Interviewer: The target is a DUF6968 domain-containing protein from an unclassified Luteibacter, possibly a single domain of it: MTNTFNKTSIAFEFDHKYGKSACLLIGTPIRLCEDEWQCPYQFVGLSNTKTRWISGADAYQSLVLAIRVAAAVFSQLEEVQDGTVTWLGSSNLALFKTSEP

The starting binder is a nanobody: QVQLQESGGGLVQAGGSLRLSCTASGRTSTISLMGWFRQAPGKDREFVAAINRGGGSADNAGSVKGRFTISRDNAKNTVYLQMNSLKPEDTAVYYCAALGLINPPFRMYEVYWGQGTQVTVSS

Computed backbone of the complex, before any changes:
């Protein structure tokens, strides 16, 4: 059972050149097994809409990795690369840009 | 801060139609997108359709394209899902969702969920 968007979900709404709906949903990490947590993310209104489950060793790592993967996927989407979809006027999710460790 | 109440679910034969409604109350001035997700037993919650204040929509083209139409009445804070040509695989609990603005600089929203309404499509 993997219904994670019920409890703690945040979203980032994107700008769409033609006024259509588009956003990113990030859900709550869940524990899958002894040493594996997974955090879901899902794009809405974009070409890659399946929920993706990103693994980490604990809840925090799974969340951070889900954010980073979502940011990387966003930048690769056709509708982002051609300028149809932007976040705050950018093709990059700047809030996911982190300093190197 | 925002409450969502779904209605319009029920039992319908395959090929039939249903219209779901969802009304928001509370701090509705902060609401941007409204939409629908669904969850069948044993499966993840699946995106169905969404619509913004301007009437621009999106749907899950792989599962519902051409059969479901989302619409919105901003004056009533209500979103509708017209479901046509229903199939047994559309059987699920349908959840209304709404994005409420919490951080304007980052376009960050909290997601509000309704309690869900059951749609059952018999063959």
């Amino acid at each position: 059972m993997t219904n994670t968007f019920n409890k703690t979900s945040i979203a980032f709404e994107f700008d769409h050149k033609y006024g259509k709906s588009a956003c990113l949903l990030i859900g709550t990490p869940i524990r899958l097994c002894e040493d594996e947590w997974q955090c879901p993310y899902q794009f809405v209104g974009l070409s890659n809409t399946k929920t993706r489950w990103i693994s980490g060793a604990d809840a925090y790592q799974s969340l951070v990795l889900a954010i980073r993967v979502a940011a990387a996927v966003f930048s690769q989407l056709e509708e982002v690369q051609d300028g149809t979809v932007t976040w705050l006027g950018s093709s990059n999710l700047a809030l996911f840009k982190t300093s190197e460790p | 801060q925002v409450q969502l109440q779904e209605s319009g679910g029920g039992l319908v034969q395959a090929g039939g139609s249903l219209r779901l409604s969802c009304t928001a109350s509370g701090r509705t001035s902060t609401i941007s997108l409204m939409g629908w997700f669904r969850q069948a037993p044993g499966k993840d919650r699946e995106f169905v359709a969404a619509i913004n204040r301007g009437g621009g929509s999106a749907d899950n083209a792989g599962s519902v394209k051409g059969r479901f139409t989302i619409s919105r009445d901003n004056a009533k804070n209500t979103v509708y899902l017209q479901m046509n040509s229903l199939k047994p695989e559309d059987t699920a609990v349908y959840y209304c969702a709404a994005l409420g603005l919490i951080n304007p600089p980052f376009r960050m929203y909290e997601v509000y969920w309704g309690q869900g309404t059951q749609v059952t499509v018999s063959s």

Where do they meet?

Designer: The structures and binding outcomes here all come from computation, not measurement. Numbering runs sequentially along each chain, without an antibody scheme. The binder's CDR3 lies along a target strand, with binder Tyr109 and Val111 pairing their backbones with target Ala11 and Ser9. CDR1 meets target Glu13, Ser21 and Cys23, while CDR2 hydrogen-bonds to target Gly19 and Ser21.

Interviewer: Call the best design so far the parent. Which binds more strongly, the parent or p.Tyr109Leu in CDR3?

Designer: The parent, by prediction. Leucine keeps the backbone pairing and packing at position 109, but has no hydroxyl to hydrogen-bond with target Glu13, which probably matters. Binder Leu33 also loses contact with target Cys23.

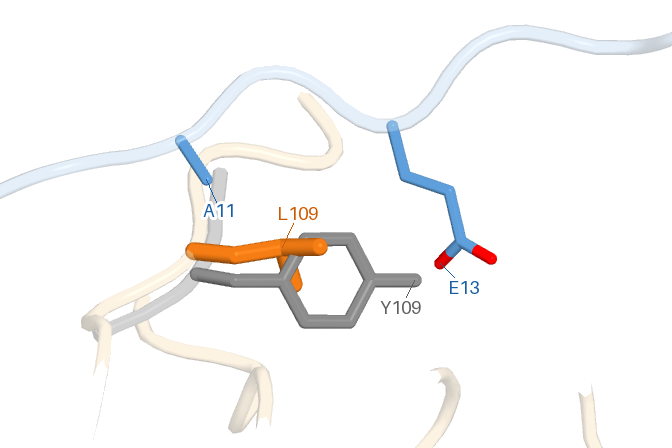
The p.Tyr109Leu mutation beside target Ala11 and Glu13, with the old side chain gray, the new one orange and target residues blue. The close-ups each come from a single predicted structure, whose polar contacts are dashed; the text counts only contacts that most of the models share.

Interviewer: Do p.Asn52Asp in CDR2, with p.Phe106Leu and p.Tyr109Phe in CDR3, reinforce the interaction?

Designer: No, they are expected to undermine it. Binder Asp52 loses the hydrogen bond to target Gly19's backbone, and binder Phe109 loses the one to target Glu13. New contacts, from binder Leu106 to target Trp87 and binder Arg107 to target Glu13, apparently cannot compensate.

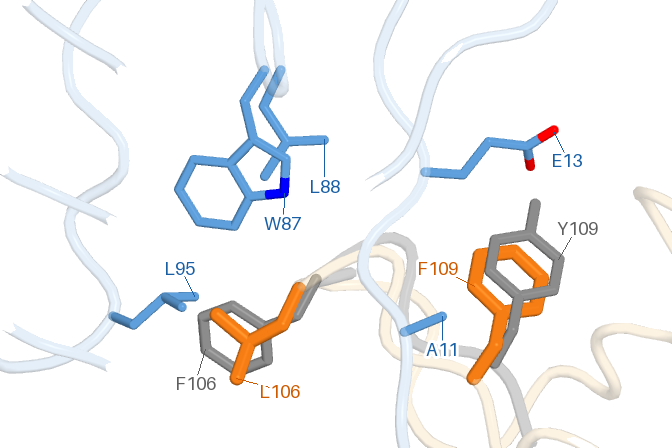
The p.Tyr109Phe and p.Phe106Leu mutations with target Ala11, Glu13 and Trp87.

Interviewer: Could p.Gly56Tyr, p.Met108Tyr and p.Tyr109Leu give a tighter hold?

Designer: No, the predicted hold is far looser, with no reliable pose. In the parent, binder Gly56 bonds to target Ser21 and binder Met108 rests on target Phe12. Bulky rings may crowd those spots, but the mutations cannot be judged separately.

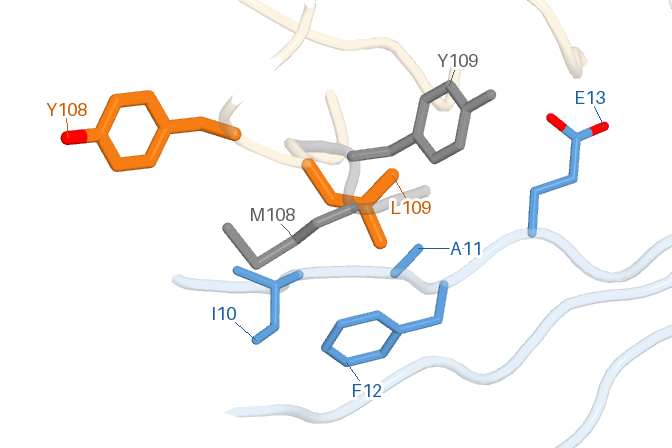
The p.Tyr109Leu and p.Met108Tyr mutations laid onto the parent's pose, near target Ile10 to Glu13.

Interviewer: Is the binder worse after p.Phe106Leu, p.Arg107Asn and p.Glu110Leu, all in CDR3?

Designer: No, it is predicted to bind better, and becomes the parent. Binder Phe106 only grazed the target, whereas Leu106 packs against target Trp87 and bonds to it through its own backbone. Binder Asn107 trades arginine's salt bridge with target Asp15 for hydrogen bonds to target Glu13's backbone, extending the strand pairing. Position 110 stays peripheral. The credit belongs to the set.

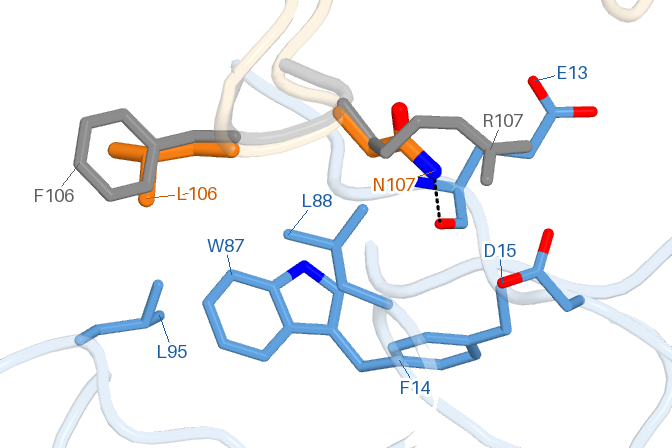
The p.Arg107Asn and p.Phe106Leu mutations with target Glu13, Asp15, Trp87 and Leu88.

Interviewer: How does p.Tyr109Leu rank against this parent?

Designer: The parent is modelled as far stronger. The hydroxyl's bond to target Glu13 disappears, as does a bond from binder Asn107 to that residue's backbone. The tyrosine may help steady its neighbour.

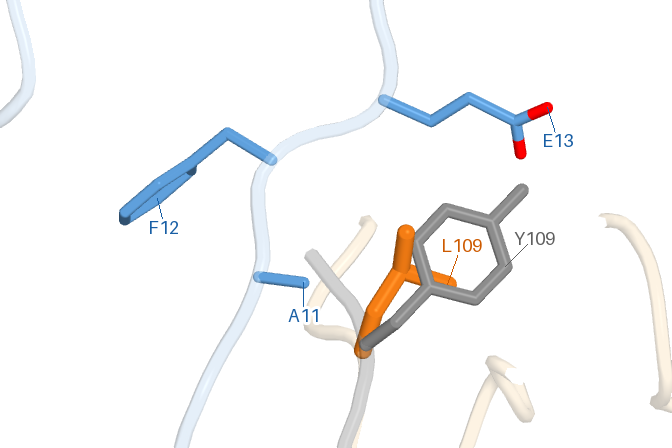
The p.Tyr109Leu mutation with target Ala11, Phe12 and Glu13.

Interviewer: Is the interaction reinforced by p.Ser57Val, p.Met108Leu and p.Tyr109Leu?

Designer: No, the prediction has it weakened. Binder position 57 still only brushes target Lys20 and Ser21, and position 108 still rests on target Phe12. The evident loss is again tyrosine's bond to target Glu13.

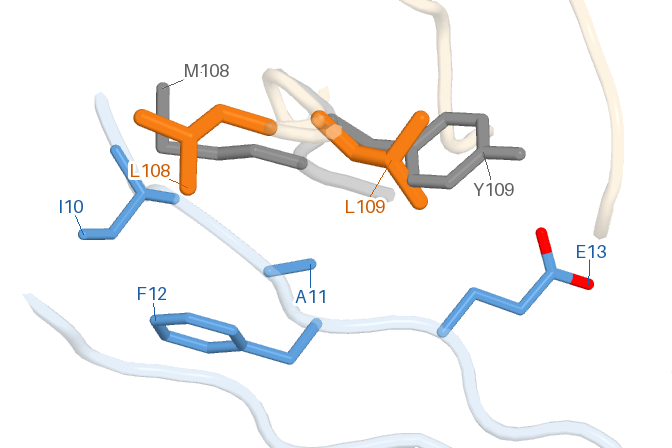
The p.Tyr109Leu and p.Met108Leu mutations along target Ile10 to Glu13.

Interviewer: Could p.Leu33Ile in CDR1, with p.Ser57Val and p.Met108Leu, tighten the hold?

Designer: Yes, the computed hold is tighter, and all three carry forward. Binder Ile33 packs on target Glu13, which Leu33 no longer did in the parent, as well as Ser21 and Cys23. Binder Leu108 reaches target Ile10 besides Phe12, while Val57 remains marginal. Closer hydrophobic fit, with binder Tyr109 intact, is a plausible explanation.

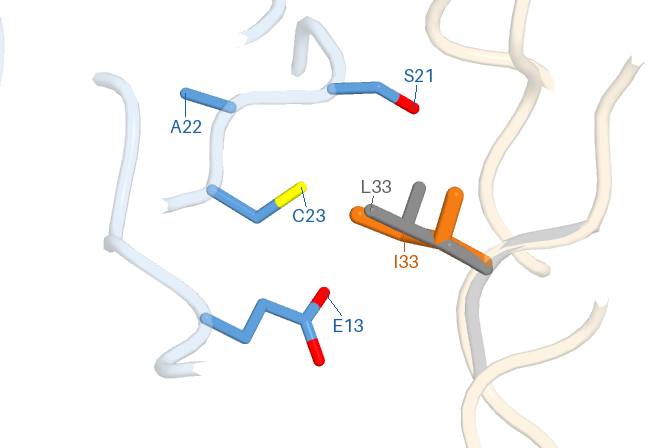
The p.Leu33Ile mutation with target Glu13, Ser21 and Cys23.

Interviewer: Do p.Asn52His, p.Gly56Ser and p.Ala58Asp in CDR2 make a worse binder?

Designer: Yes, far worse in the model. Binder Asp58 gains hydrogen bonds to target Ser21, but positions 52 and 56 lose their steady hold on the target's Gly19 to Ser21 loop. Binder Ile33 also leaves target Cys23.

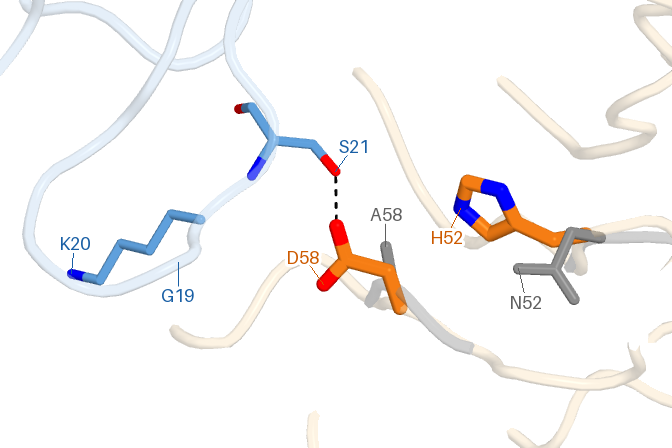
The p.Ala58Asp and p.Asn52His mutations near target Gly19 to Ser21, with the old binder laid onto the new pose.

Interviewer: Which is stronger, the parent or a design with p.Ile33Asn, p.Gly56Leu and p.Tyr109Val?

Designer: The parent is predicted to be much stronger, and the variant has no dependable pose. It makes a packing residue polar, adds bulk beside target Ser21 and removes the hydroxyl serving target Glu13. Any of these could contribute.

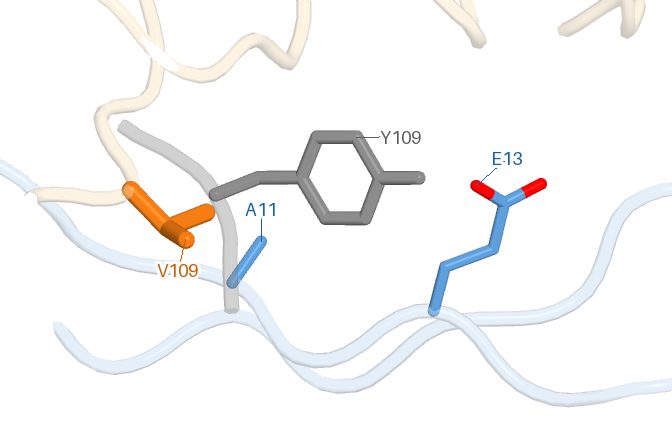
The p.Tyr109Val mutation laid onto the parent's pose, beside target Ala11 and Glu13.

Interviewer: Would p.Ile51Leu, p.Leu99Met and p.Val111Pro reinforce the interaction?

Designer: No, they are expected to undermine it badly, leaving the pose uncertain. In the parent, binder Ile51 hardly meets the target, Leu99 covers target Ala11 and Cys23, and Val111 pairs with target Ser9. Proline lacks the backbone NH used in strand pairing, making it a suspect.

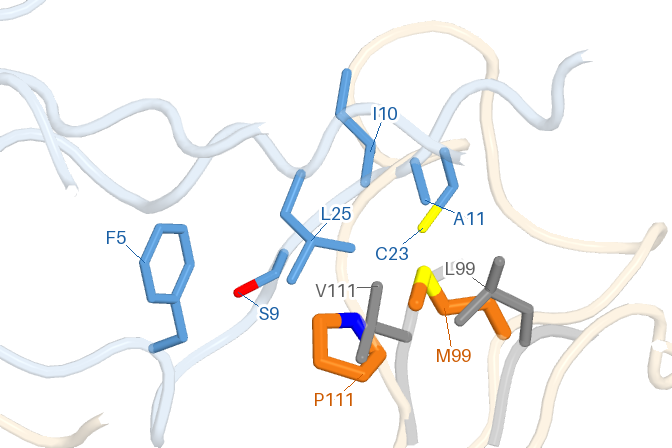
The p.Val111Pro and p.Leu99Met mutations laid onto the parent's pose, near target Ser9, Ile10, Ala11 and Cys23.

Interviewer: Could p.Asn52Ile, p.Val57Ala and p.Leu106Ile give a tighter grip?

Designer: No, the modelled grip is much looser, and no pose is convincing. Isoleucine's side chain cannot replace binder Asn52's hydrogen bond to target Gly19, and its early branch might fit target Trp87 less well than binder Leu106 does. Neither explanation is isolated.

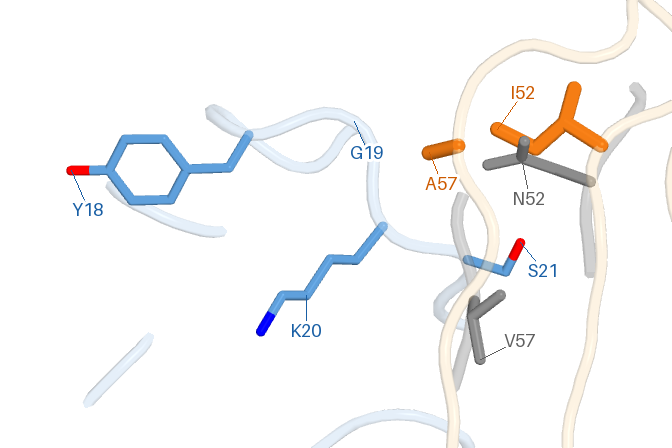
The p.Asn52Ile and p.Val57Ala mutations near target Gly19, Lys20 and Ser21.

Interviewer: Is the binder worse with p.Ile33Tyr alone?

Designer: Yes, it is predicted to be far worse, without a trustworthy pose. The space against target Glu13, Ser21 and Cys23 accepts leucine or isoleucine, so it is probably too tight for an aromatic ring.

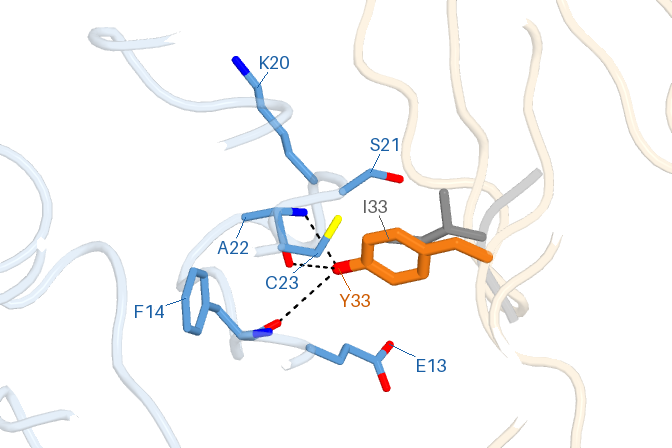
The p.Ile33Tyr mutation with target Glu13, Ser21 and Cys23.

Interviewer: How do p.Leu108Ile, p.Tyr109Asp and p.Leu110Pro rank against the parent?

Designer: Far below it in predicted binding, with no settled pose. Binder Asp109 would put negative charge beside target Glu13, Pro110 could distort the paired strand, and Ile108 reshapes the side chain facing target Ile10 and Phe12.

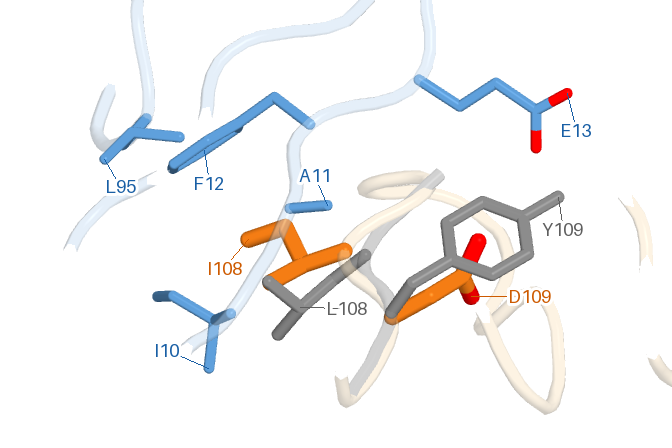
The p.Tyr109Asp and p.Leu108Ile mutations along target Ile10 to Glu13.

Interviewer: Does p.Tyr109Val by itself reinforce the interaction?

Designer: No, it is computed to weaken it. Valine keeps the pairing with target Ala11 but no longer reaches target Glu13. Binder Asn107 loses its backbone pairing with that glutamate, and binder Leu106 leaves target Trp87, suggesting that the tyrosine supports this whole stretch.

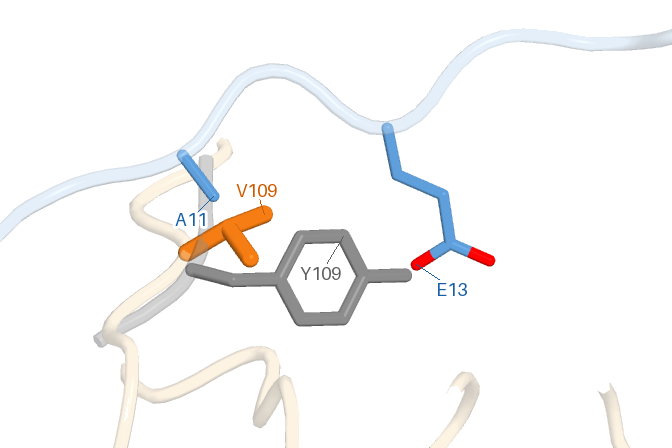
The p.Tyr109Val mutation with target Ala11 and Glu13.

Interviewer: Could p.Pro105Arg in CDR3 tighten the hold?

Designer: Yes, a tighter hold is predicted, and this becomes the parent. Proline and arginine both merely graze target Leu88, so the contacts do not explain the gain.

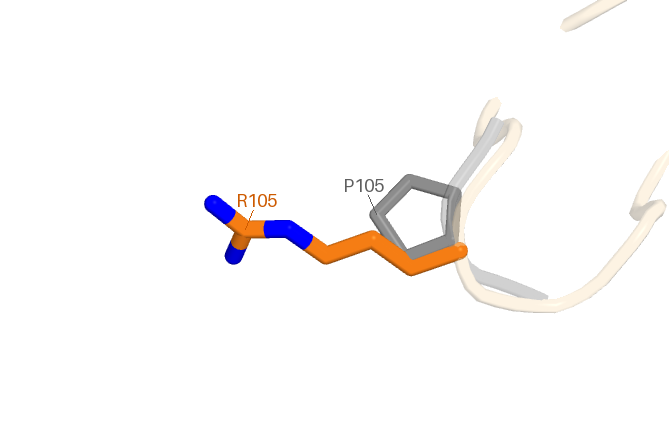
The p.Pro105Arg mutation, with no target residue close enough to be drawn.

Interviewer: Is the binder worse after p.Leu108Val?

Designer: Yes, it is expected to bind worse. Valine still touches target Phe12 but loses target Ile10, probably because it is too short to span both.

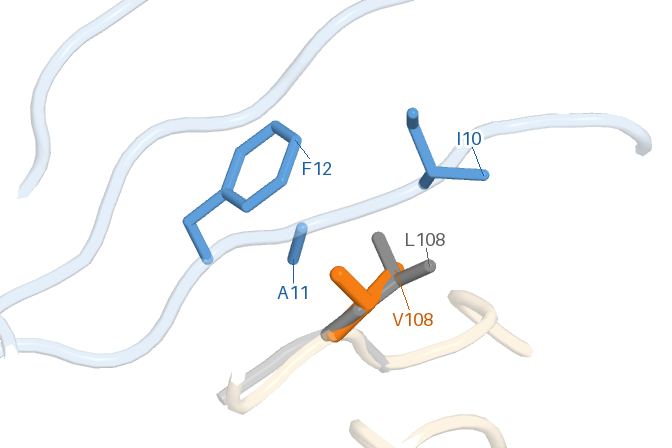
The p.Leu108Val mutation with target Ile10, Ala11 and Phe12.

Interviewer: Which binds more strongly, the parent or a design with p.Asn52Gln, p.Gly56Thr and p.Leu110Asn?

Designer: The parent, by a wide predicted margin. Binder positions 52 and 56 lose their steady contacts, and position 110 stays peripheral. The pose shifts, bringing binder Asp44 onto target Thr51 while CDR1 lets go of target Glu13 and Ser21.

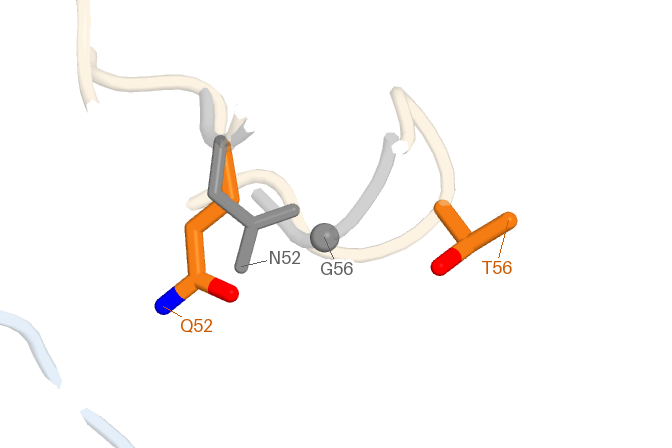
The p.Asn52Gln and p.Gly56Thr mutations, with the old binder laid onto the new pose and no target residue near enough to draw.

Interviewer: Which design is best overall?

Designer: The one carrying p.Leu33Ile, p.Ser57Val, p.Pro105Arg, p.Phe106Leu, p.Arg107Asn, p.Met108Leu and p.Glu110Leu. It is predicted to bind far better than the start, with a confidently modelled interface: QVQLQESGGGLVQAGGSLRLSCTASGRTSTISIMGWFRQAPGKDREFVAAINRGGGVADNAGSVKGRFTISRDNAKNTVYLQMNSLKPEDTAVYYCAALGLINPRLNLYLVYWGQGTQVTVSS

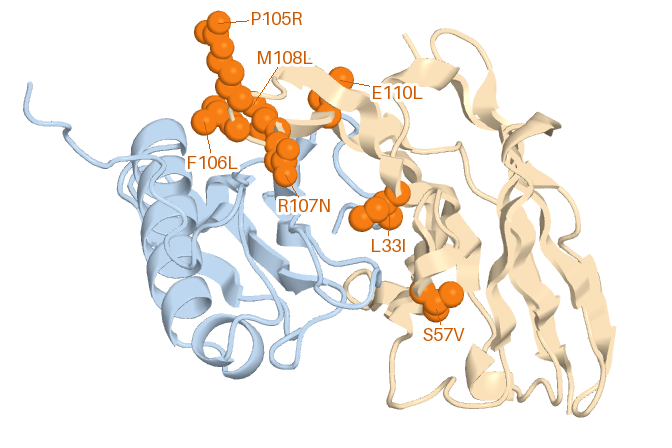
The final complex, with the target pale blue, the binder pale orange and side chains that differ from the start as orange spheres.

Interviewer: What does this target want from a binder?

Designer: The predictions favor a CDR3 that pairs with the target's strand, through binder Asn107, Tyr109 and Val111 opposite target Glu13, Ala11 and Ser9. Position 109 wants tyrosine, whose hydroxyl reaches the glutamate. Medium-sized aliphatic side chains suit the packing sites: binder Ile33 against target Ser21 and Cys23, Leu106 on target Trp87, and Leu108 across target Ile10 and Phe12. Binder Arg105 is favored for unclear reasons.

They also favor keeping binder Asn52 and Gly56 against the target's Gly19 to Ser21 loop, although those were only changed alongside other mutations. They argue against tyrosine at binder position 33, valine at 108, any loss of Tyr109 and, less certainly, proline within the paired strand.